How does a binder hold a patch of protein that mixes greasy side chains with charged and polar ones? It must cover the first kind while leaving the second with partners or water. Our target is a DUF503 family protein from a Deltaproteobacteria bacterium, and our binder is a nanobody. All structures and binding effects here are computed predictions, not measurements.

Target sequence: MWVAAGKIILDFYGNQNIKEKRHQMAALLADVHKEFNASAVEVADFDDLERCVIGLALAAGTEQGARSAMKRLLEHIDSNAFARVMVEDTDVFGYD

Starting nanobody: EVQLVESGGGLVQAGGSLRLSCVASGITISTRPLAWYRQPPGNERDWVATINGKLTAYADSVKGRFTVSRDNAKNTLYLQMNSLEPEDTATYYCWDGRNRIWGQGTLVTVSS

Co-folded model of the target and the binder:
């Protein structure tokens, strides 16, 4: 079994209040859960209007499967988030 | 030069519908998030809706009544407003956060 994990930092384009960010994040995280069967959670910068830190995790049967799924997930976020992806820090772990 | 021009505002009865347009020039709307905001008389500008890629997000006050969309061929952002209420009365603006550019706004007045 293999696990892909990642941390990404998003930079939002000119949000005017925290409720806007909350709704945008809720839409993105729900979409990730639905489309990728992945864990996706906000982990830091909850009160920052322009920045969000997201933790990601998914499991796969093979190393290449984990790497490929994480790559697709990151590409999806980059194309559909209401924000620019600033930092991606990912790794893949094997478990017996 | 980047410009955003809103249109379609007017006077409408409560329960009625309007469609707002925001025509963009100097940018390609399919490459960035775009948003609608509104400013009620005597109040601050409030977020209404944002669209990027396949995703949309809405303020609670408009969810289920308003739909944001775009036509990439016309480089135009739309806001379909249904079941309008007097509290929806405001000047509506489109917003490009990447360039930090507002349109000039279009006034919507909802009468009871």
């Amino acid at each position: 079994m293999w696990v892909a994990a990642g941390k990404i930092i998003l930079d939002f384009y000119g949000n005017q209040n925290i409720k806007e960010k909350r709704h945008q994040m809720a839409a993105l995280l729900a979409d990730v859960h639905k489309e990728f069967n992945a864990s996706a959670v906000e982990v830091a910068d909850f009160d920052d209007l322009e920045r969000c830190v997201i933790g990601l995790a998914l499991a796969a049967g093979t190393e290449q499967g984990a790497r490929s799924a994480m790559k697709r997930l990151l590409e999806h976020i980059d194309s559909n988030a209401f924000a620019r992806v600033m930092v991606e820090d990912t790794d893949v772990f094997g478990y017996d | 030069e980047v410009q955003l021009v809103e249109s379609g505002g007017g006077l409408v009865q409560a329960g009625g519908s309007l469609r707002l347009s925001c025509v963009a020039s100097g940018i390609t709307i399919s490459t960035r998030p775009l948003a609608w905001y509104r400013q009620p008389p005597g109040n601050e500008r409030d977020w209404v809706a944002t669209i990027n890629g396949k995703l949309t997000a809405y303020a609670d006050s408009v969810k289920g009544r308003f739909t944001v969309s775009r036509d990439n061929a016309k480089n135009t952002l739309y806001l379909q407003m249904n079941s309008l209420e007097p509290e929806d009365t405001a000047t509506y603006y489109c917003w490009d956060g990447r360039n930090r550019i507002w349109g000039q706004g279009t006034l919507v007045t909802v009468s009871s």

Numbering runs sequentially along each chain, with no antibody scheme. Substituted residues always belong to the binder and their contact partners to the target. Each variant is compared with the parent, the best design so far.

The binder's CDR2 loop gathers around target F82 and neighbouring helices. CDR1 and CDR3 reach target Y13, while framework residues Y37, W47 and D60 meet target Q16, E20 and H23.

We begin with L55T/A57V in CDR2. L55 lies against target L28, D31, N80 and F82, and A57 against Q24 and F82. The change decreases predicted affinity. T55 only grazes N80, V57 meets H23 instead, and binder T50 loses its hydrogen bond to Q24, although binder N52 gains contacts with S79 and N80. Lost nonpolar cover around F82 is a plausible cause.

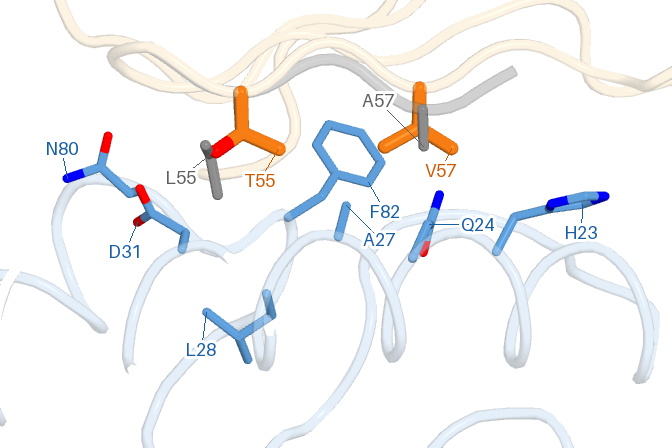
L55T/A57V near target H23, Q24, L28 and F82, with old side chains gray, new ones orange and target residues blue. These views use one predicted model apiece and draw its polar contacts as dashes; only those that persist from model to model count as bonds in the text.

N52L alters a CDR2 residue that touches F82 and hydrogen-bonds to the backbone of A81. It yields a binder expected to grip far less firmly, with no reliable placement on the target. Leucine is similar in size, but its side chain cannot hydrogen-bond, which probably matters beside exposed backbone.

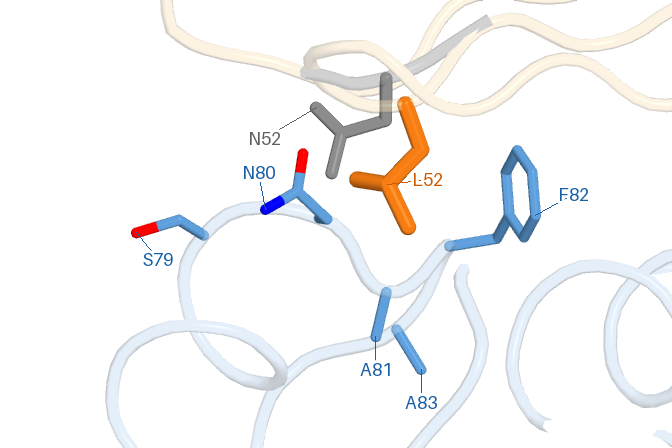
N52L, laid onto the parent's pose, near target A81 and F82.

In I51L/L55F/R98E, I51 brushes F82, L55 has its four partners, and R98 of CDR3 rests against Y13. This binder is predicted to bind far more weakly, and its position becomes uncertain. A bulky ring at 55 or the charge reversal at 98 could be responsible.

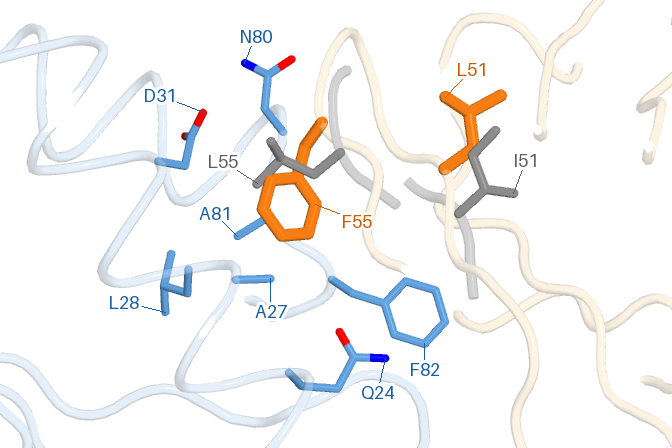
L55F and I51L near target L28, D31 and F82.

Y58W enlarges a CDR2 residue that only skims H23. Predicted affinity increases. Tryptophan makes the same marginal contact, so the contacts do not explain the gain. This variant becomes the parent.

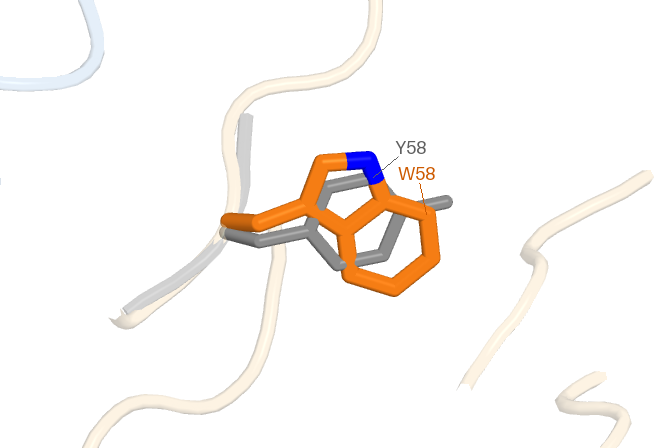
Y58W, with no target residue close enough to be drawn.

L55Y/G97S/R100Y changes the leucine beside F82 and two CDR3 residues: G97, which grazes Y13, and R100, which forms a salt bridge with target E50. The modelled grip is far weaker, and no dependable complex emerges. Crowding at 55 and removal of the charge pair are both candidate causes.

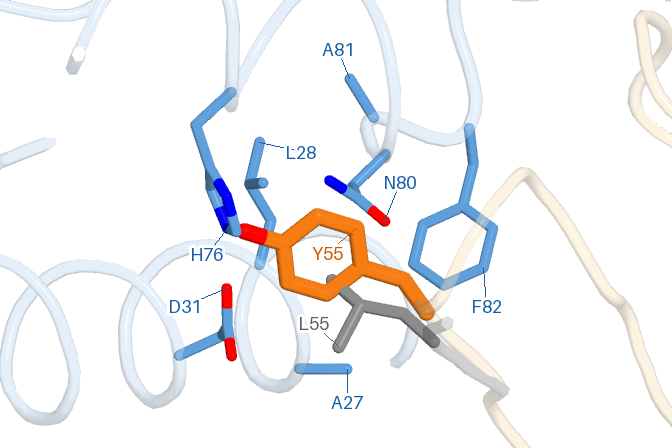
L55Y, laid onto the parent's pose, near target L28, D31 and F82.

L55N/T56R/A57Y rewrites three consecutive residues that all reach F82, with T56 only lightly touching it and A27. The variant is predicted to bind far more weakly and has no clear docking position. A polar amide replacing leucine and a large ring replacing a methyl group may both disturb the fit.

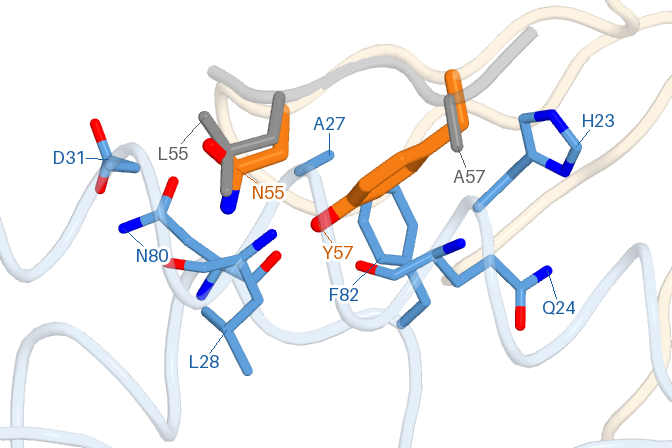
L55N and A57Y, laid onto the parent's pose, near target Q24, L28 and F82.

Next is P33V/A57P/G97A. P33 of CDR1 contacts Y13 and F82, A57 contacts Q24 and F82, and G97 sits at the edge of Y13. Computed affinity falls sharply, and the binding geometry is unresolved. Proline at 57 removes a backbone NH and could distort CDR2, though any of the three may contribute.

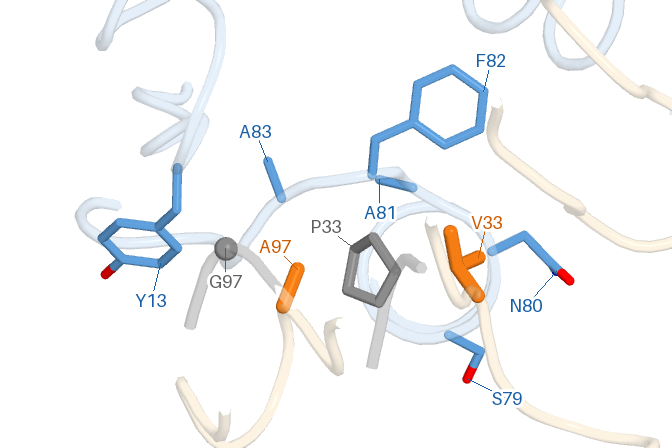
P33V and G97A near target Y13 and F82.

Consider N52Q/L55T/W58T. In this parent, N52 hydrogen-bonds to the backbone of S79 and A81, L55 covers L28 and F82, and W58 skims H23. The result is expected to hold the target far less firmly, with no trustworthy pose. Glutamine may misplace the amide, but the variant also gives up both the leucine and the beneficial tryptophan.

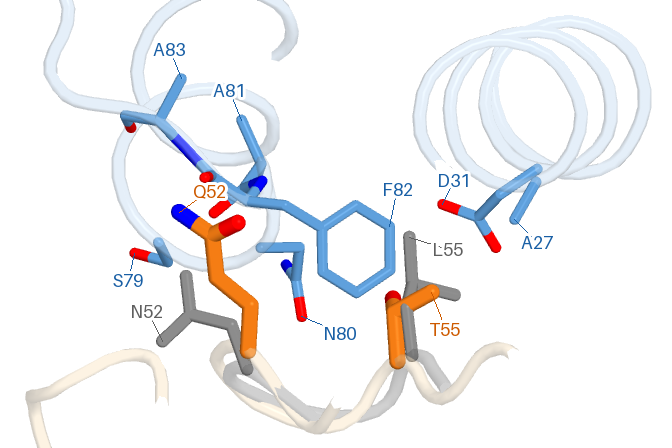
N52Q and L55T, laid onto the parent's pose, near target S79, A81 and F82.

G53S/A57L enlarges two small CDR2 residues, G53 at the fringe of S79 and N80, and A57 against Q24 and F82. Predicted binding is far weaker, and the nanobody cannot be placed with confidence. Leucine may not fit at 57, or the loop may need glycine's backbone freedom.

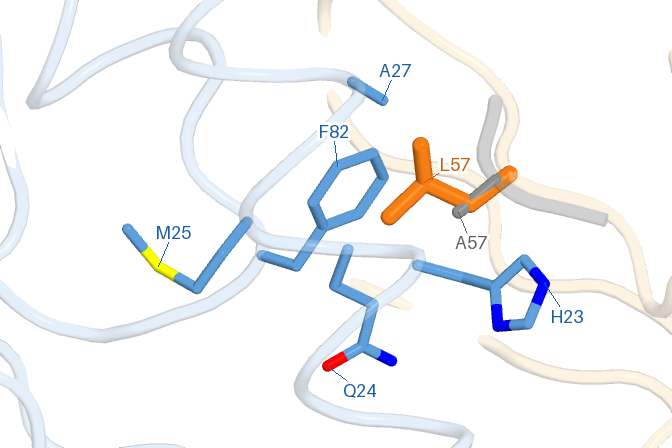
A57L, laid onto the parent's pose, near target Q24, A27 and F82.

P33V/N52R changes the proline touching Y13 and F82 and the asparagine bonded to the S79 and A81 backbone. Predicted affinity increases. V33 keeps both aromatic partners, and binder W95 now meets Y13. R52 hydrogen-bonds to the backbone of D78, A81 and A83 while lying along S79 through F82. Arginine's long reach and multiple donors seem suited to the carbonyls where this helix ends, although neither substitution is tested alone. Both pass into the new parent.

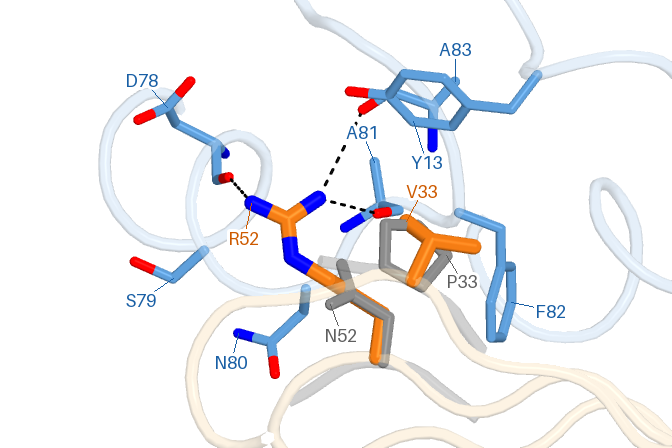
N52R and P33V near target Y13, D78, A81, F82 and A83.

R52M/W95Y replaces that arginine, with its backbone bonds, and the CDR3 tryptophan against Y13. It yields a far looser predicted grip. M52 retains only F82, while Y95 hydrogen-bonds to Q16. Binder T50 and A57 also lose F82, and binder K54 loses its backbone bond to N80. Methionine has length but no side-chain donors, so the loop has probably lost an anchor.

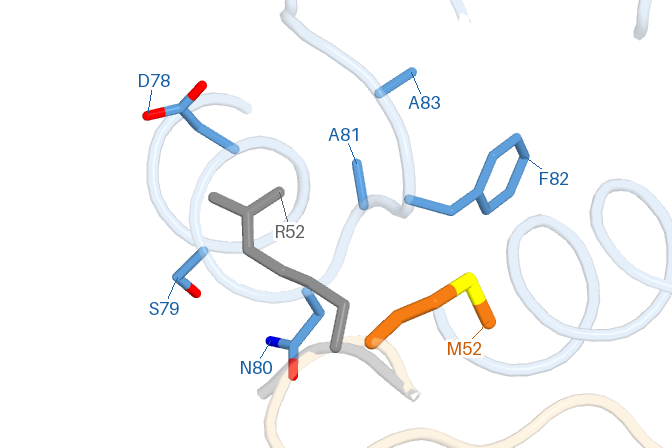
R52M near target D78, A81, F82 and A83.

R98N shortens a residue that now only brushes Y13. This binder is predicted to bind about as strongly as the parent. N98 sits more fully against the ring, without evident benefit, suggesting that positive charge is dispensable here. The parent stays.

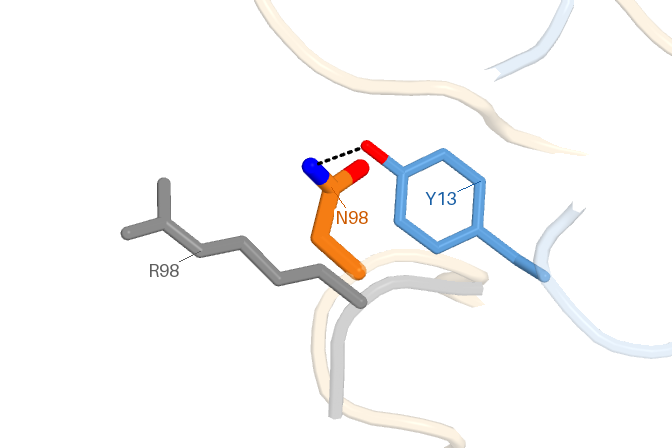
R98N beside target Y13.

R52F/A57D/G97F alters the arginine bonded to the target backbone, the alanine against Q24 and F82, and the glycine near Y13. Predicted affinity drops steeply, and no credible arrangement is found. Phenylalanine cannot supply arginine's hydrogen bonds, and aspartate beside F82 may bury an unpaired charge.

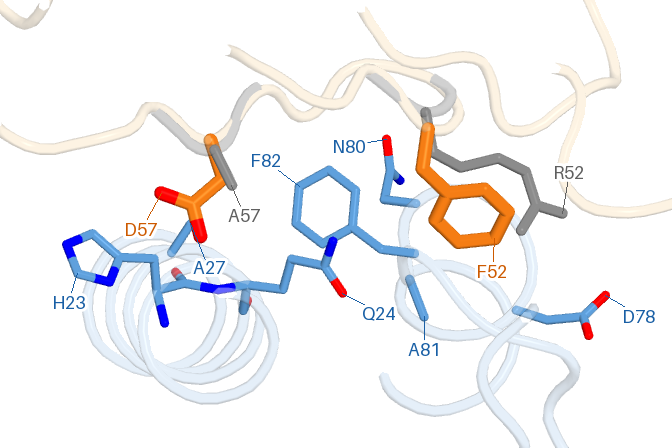
R52F and A57D, laid onto the parent's pose, near target Q24, D78 and F82.

I51T/W58Y changes two residues in slight contact with F82 and H23, respectively. The modelled grip is about as firm as before, and the parent stays. Both contacts remain marginal. Tryptophan's earlier advantage may depend on its surroundings, or T51 may offset its removal.

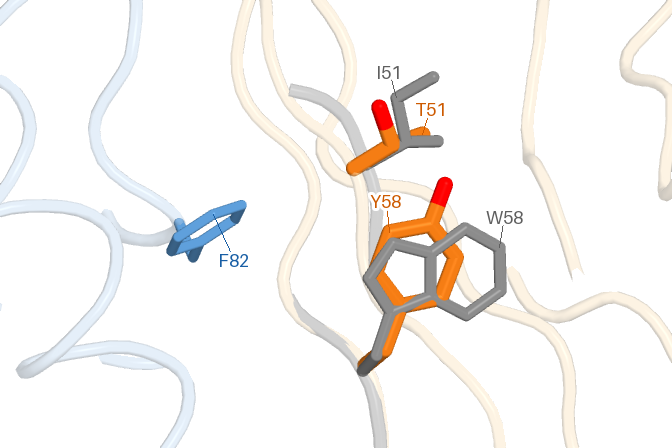
I51T and W58Y, with target F82.

I51T alone tests the isoleucine at the edge of F82. Predicted binding is again about equal, so it is not adopted. T51 still grazes F82, and binder W95 loses its contact with Y13. With no sign that T51 offsets anything, W58 appears to matter little in this parent.

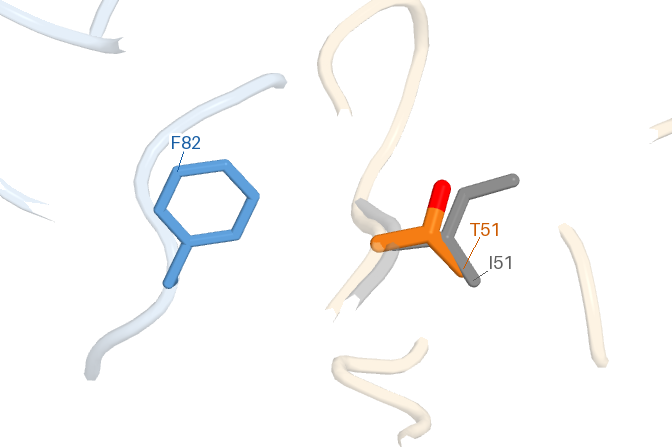
I51T beside target F82.

In T50I/L55T, T50 hydrogen-bonds to Q24 and touches F82, while L55 spans L28, D31, N80 and F82. Computed affinity decreases greatly, leaving the pose in doubt. Isoleucine lacks the hydroxyl for Q24 and threonine lacks leucine's nonpolar reach, so both may be costly.

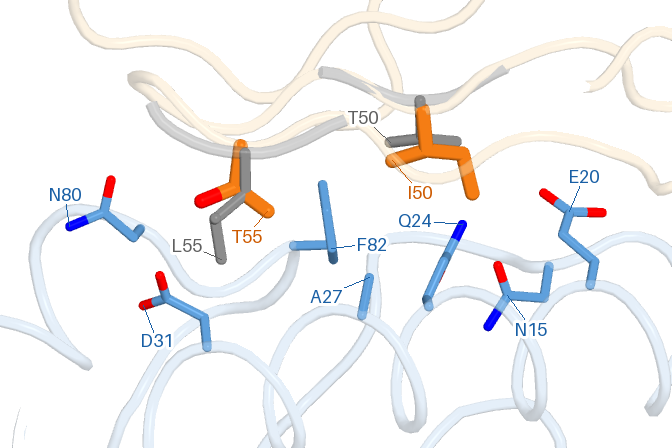
L55T and T50I, laid onto the parent's pose, near target Q24, D31 and F82.

R32N/I51T/R98N combines a CDR1 position with no stable target contact and two that lightly touch F82 and Y13. It yields a binder predicted to grip more firmly, and becomes the parent. N32 still has no steady partner, T51 grazes F82, and N98 rests against Y13. I51T and R98N were each about neutral alone, so either R32N or the combination may be responsible. The contacts do not settle which.

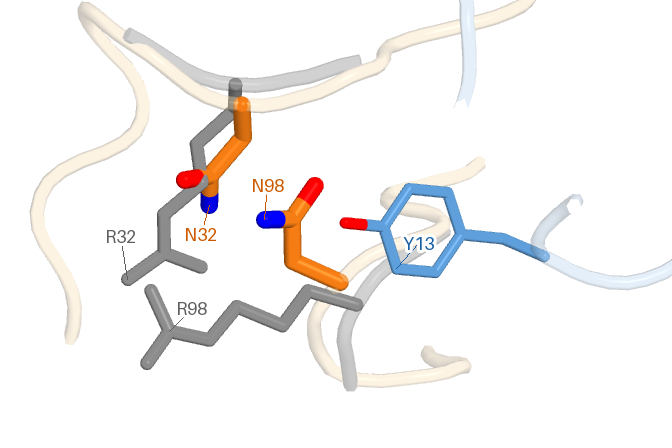
R98N and R32N, with target Y13.

R52K/W95V replaces the arginine bonded to D78, A81 and A83 and the tryptophan against Y13. This binder is expected to bind about as strongly as the parent, which is kept. K52 retains the D78 backbone bond and still lies along S79 through F82, while V95 has no steady contact. A long, positively charged donor apparently suffices at 52, and the ring at 95 seems optional.

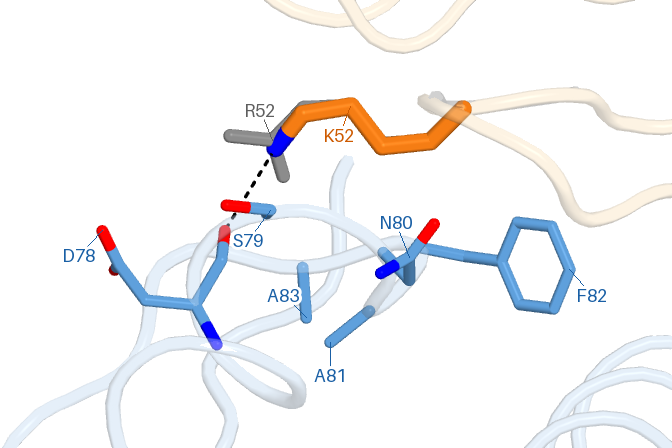
R52K near target D78, A81 and F82.

R52Y/W58F/G97D changes the same arginine and two residues at the margins of H23 and Y13. Predicted affinity falls greatly, and the complex has no well-defined geometry. A rigid tyrosine probably cannot follow the target backbone as arginine or lysine does, though the other substitutions may share the cost.

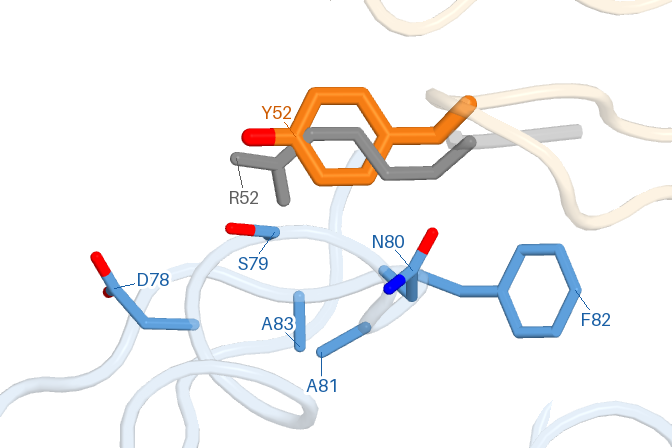
R52Y, laid onto the parent's pose, near target D78, A81 and F82.

The best design overall carries R32N/P33V/I51T/N52R/Y58W/R98N. It is predicted to bind far better than the starting nanobody, with a confidently modelled interface.

Final nanobody: EVQLVESGGGLVQAGGSLRLSCVASGITISTNVLAWYRQPPGNERDWVATTRGKLTAWADSVKGRFTVSRDNAKNTLYLQMNSLEPEDTATYYCWDGNNRIWGQGTLVTVSS

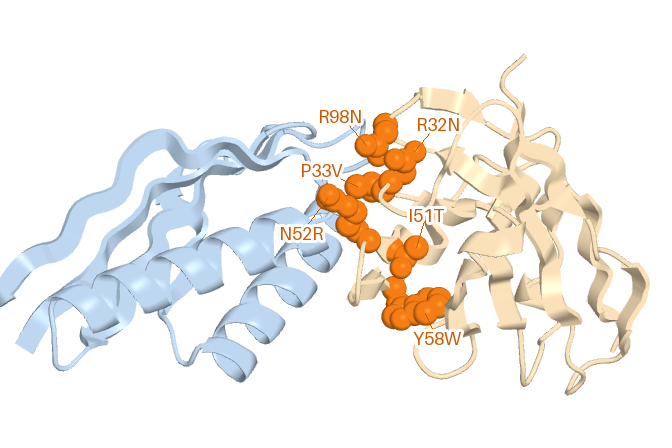
The final complex, with the target pale blue, the binder pale orange and side chains that differ from the start as orange spheres.

What does this target want? The predictions favor a close-fitting CDR2 around target F82. At binder position 52 they favor a long, flexible, positively charged donor, arginine or lysine, for the target backbone from D78 onward. They favor keeping leucine at 55 against target L28 and F82, a small alanine at 57, and the hydroxyl of T50 for target Q24. Every variant altering 50, 55 or 57 fares worse, though always with other substitutions present.

Around this core, binder V33 covers target Y13 and F82, and the K54 backbone bonds to target N80. Framework residues Y37, W47 and D60 hold target E20 and H23, but are never varied. Positions 51, 58, 95 and 98 tolerate some change. The predictions argue against nonpolar or aromatic side chains at 52, rings or short polar residues at 55, and bulk, charge or proline at 57. They also suggest caution with binder G97, which is replaced only in combinations that fare far worse.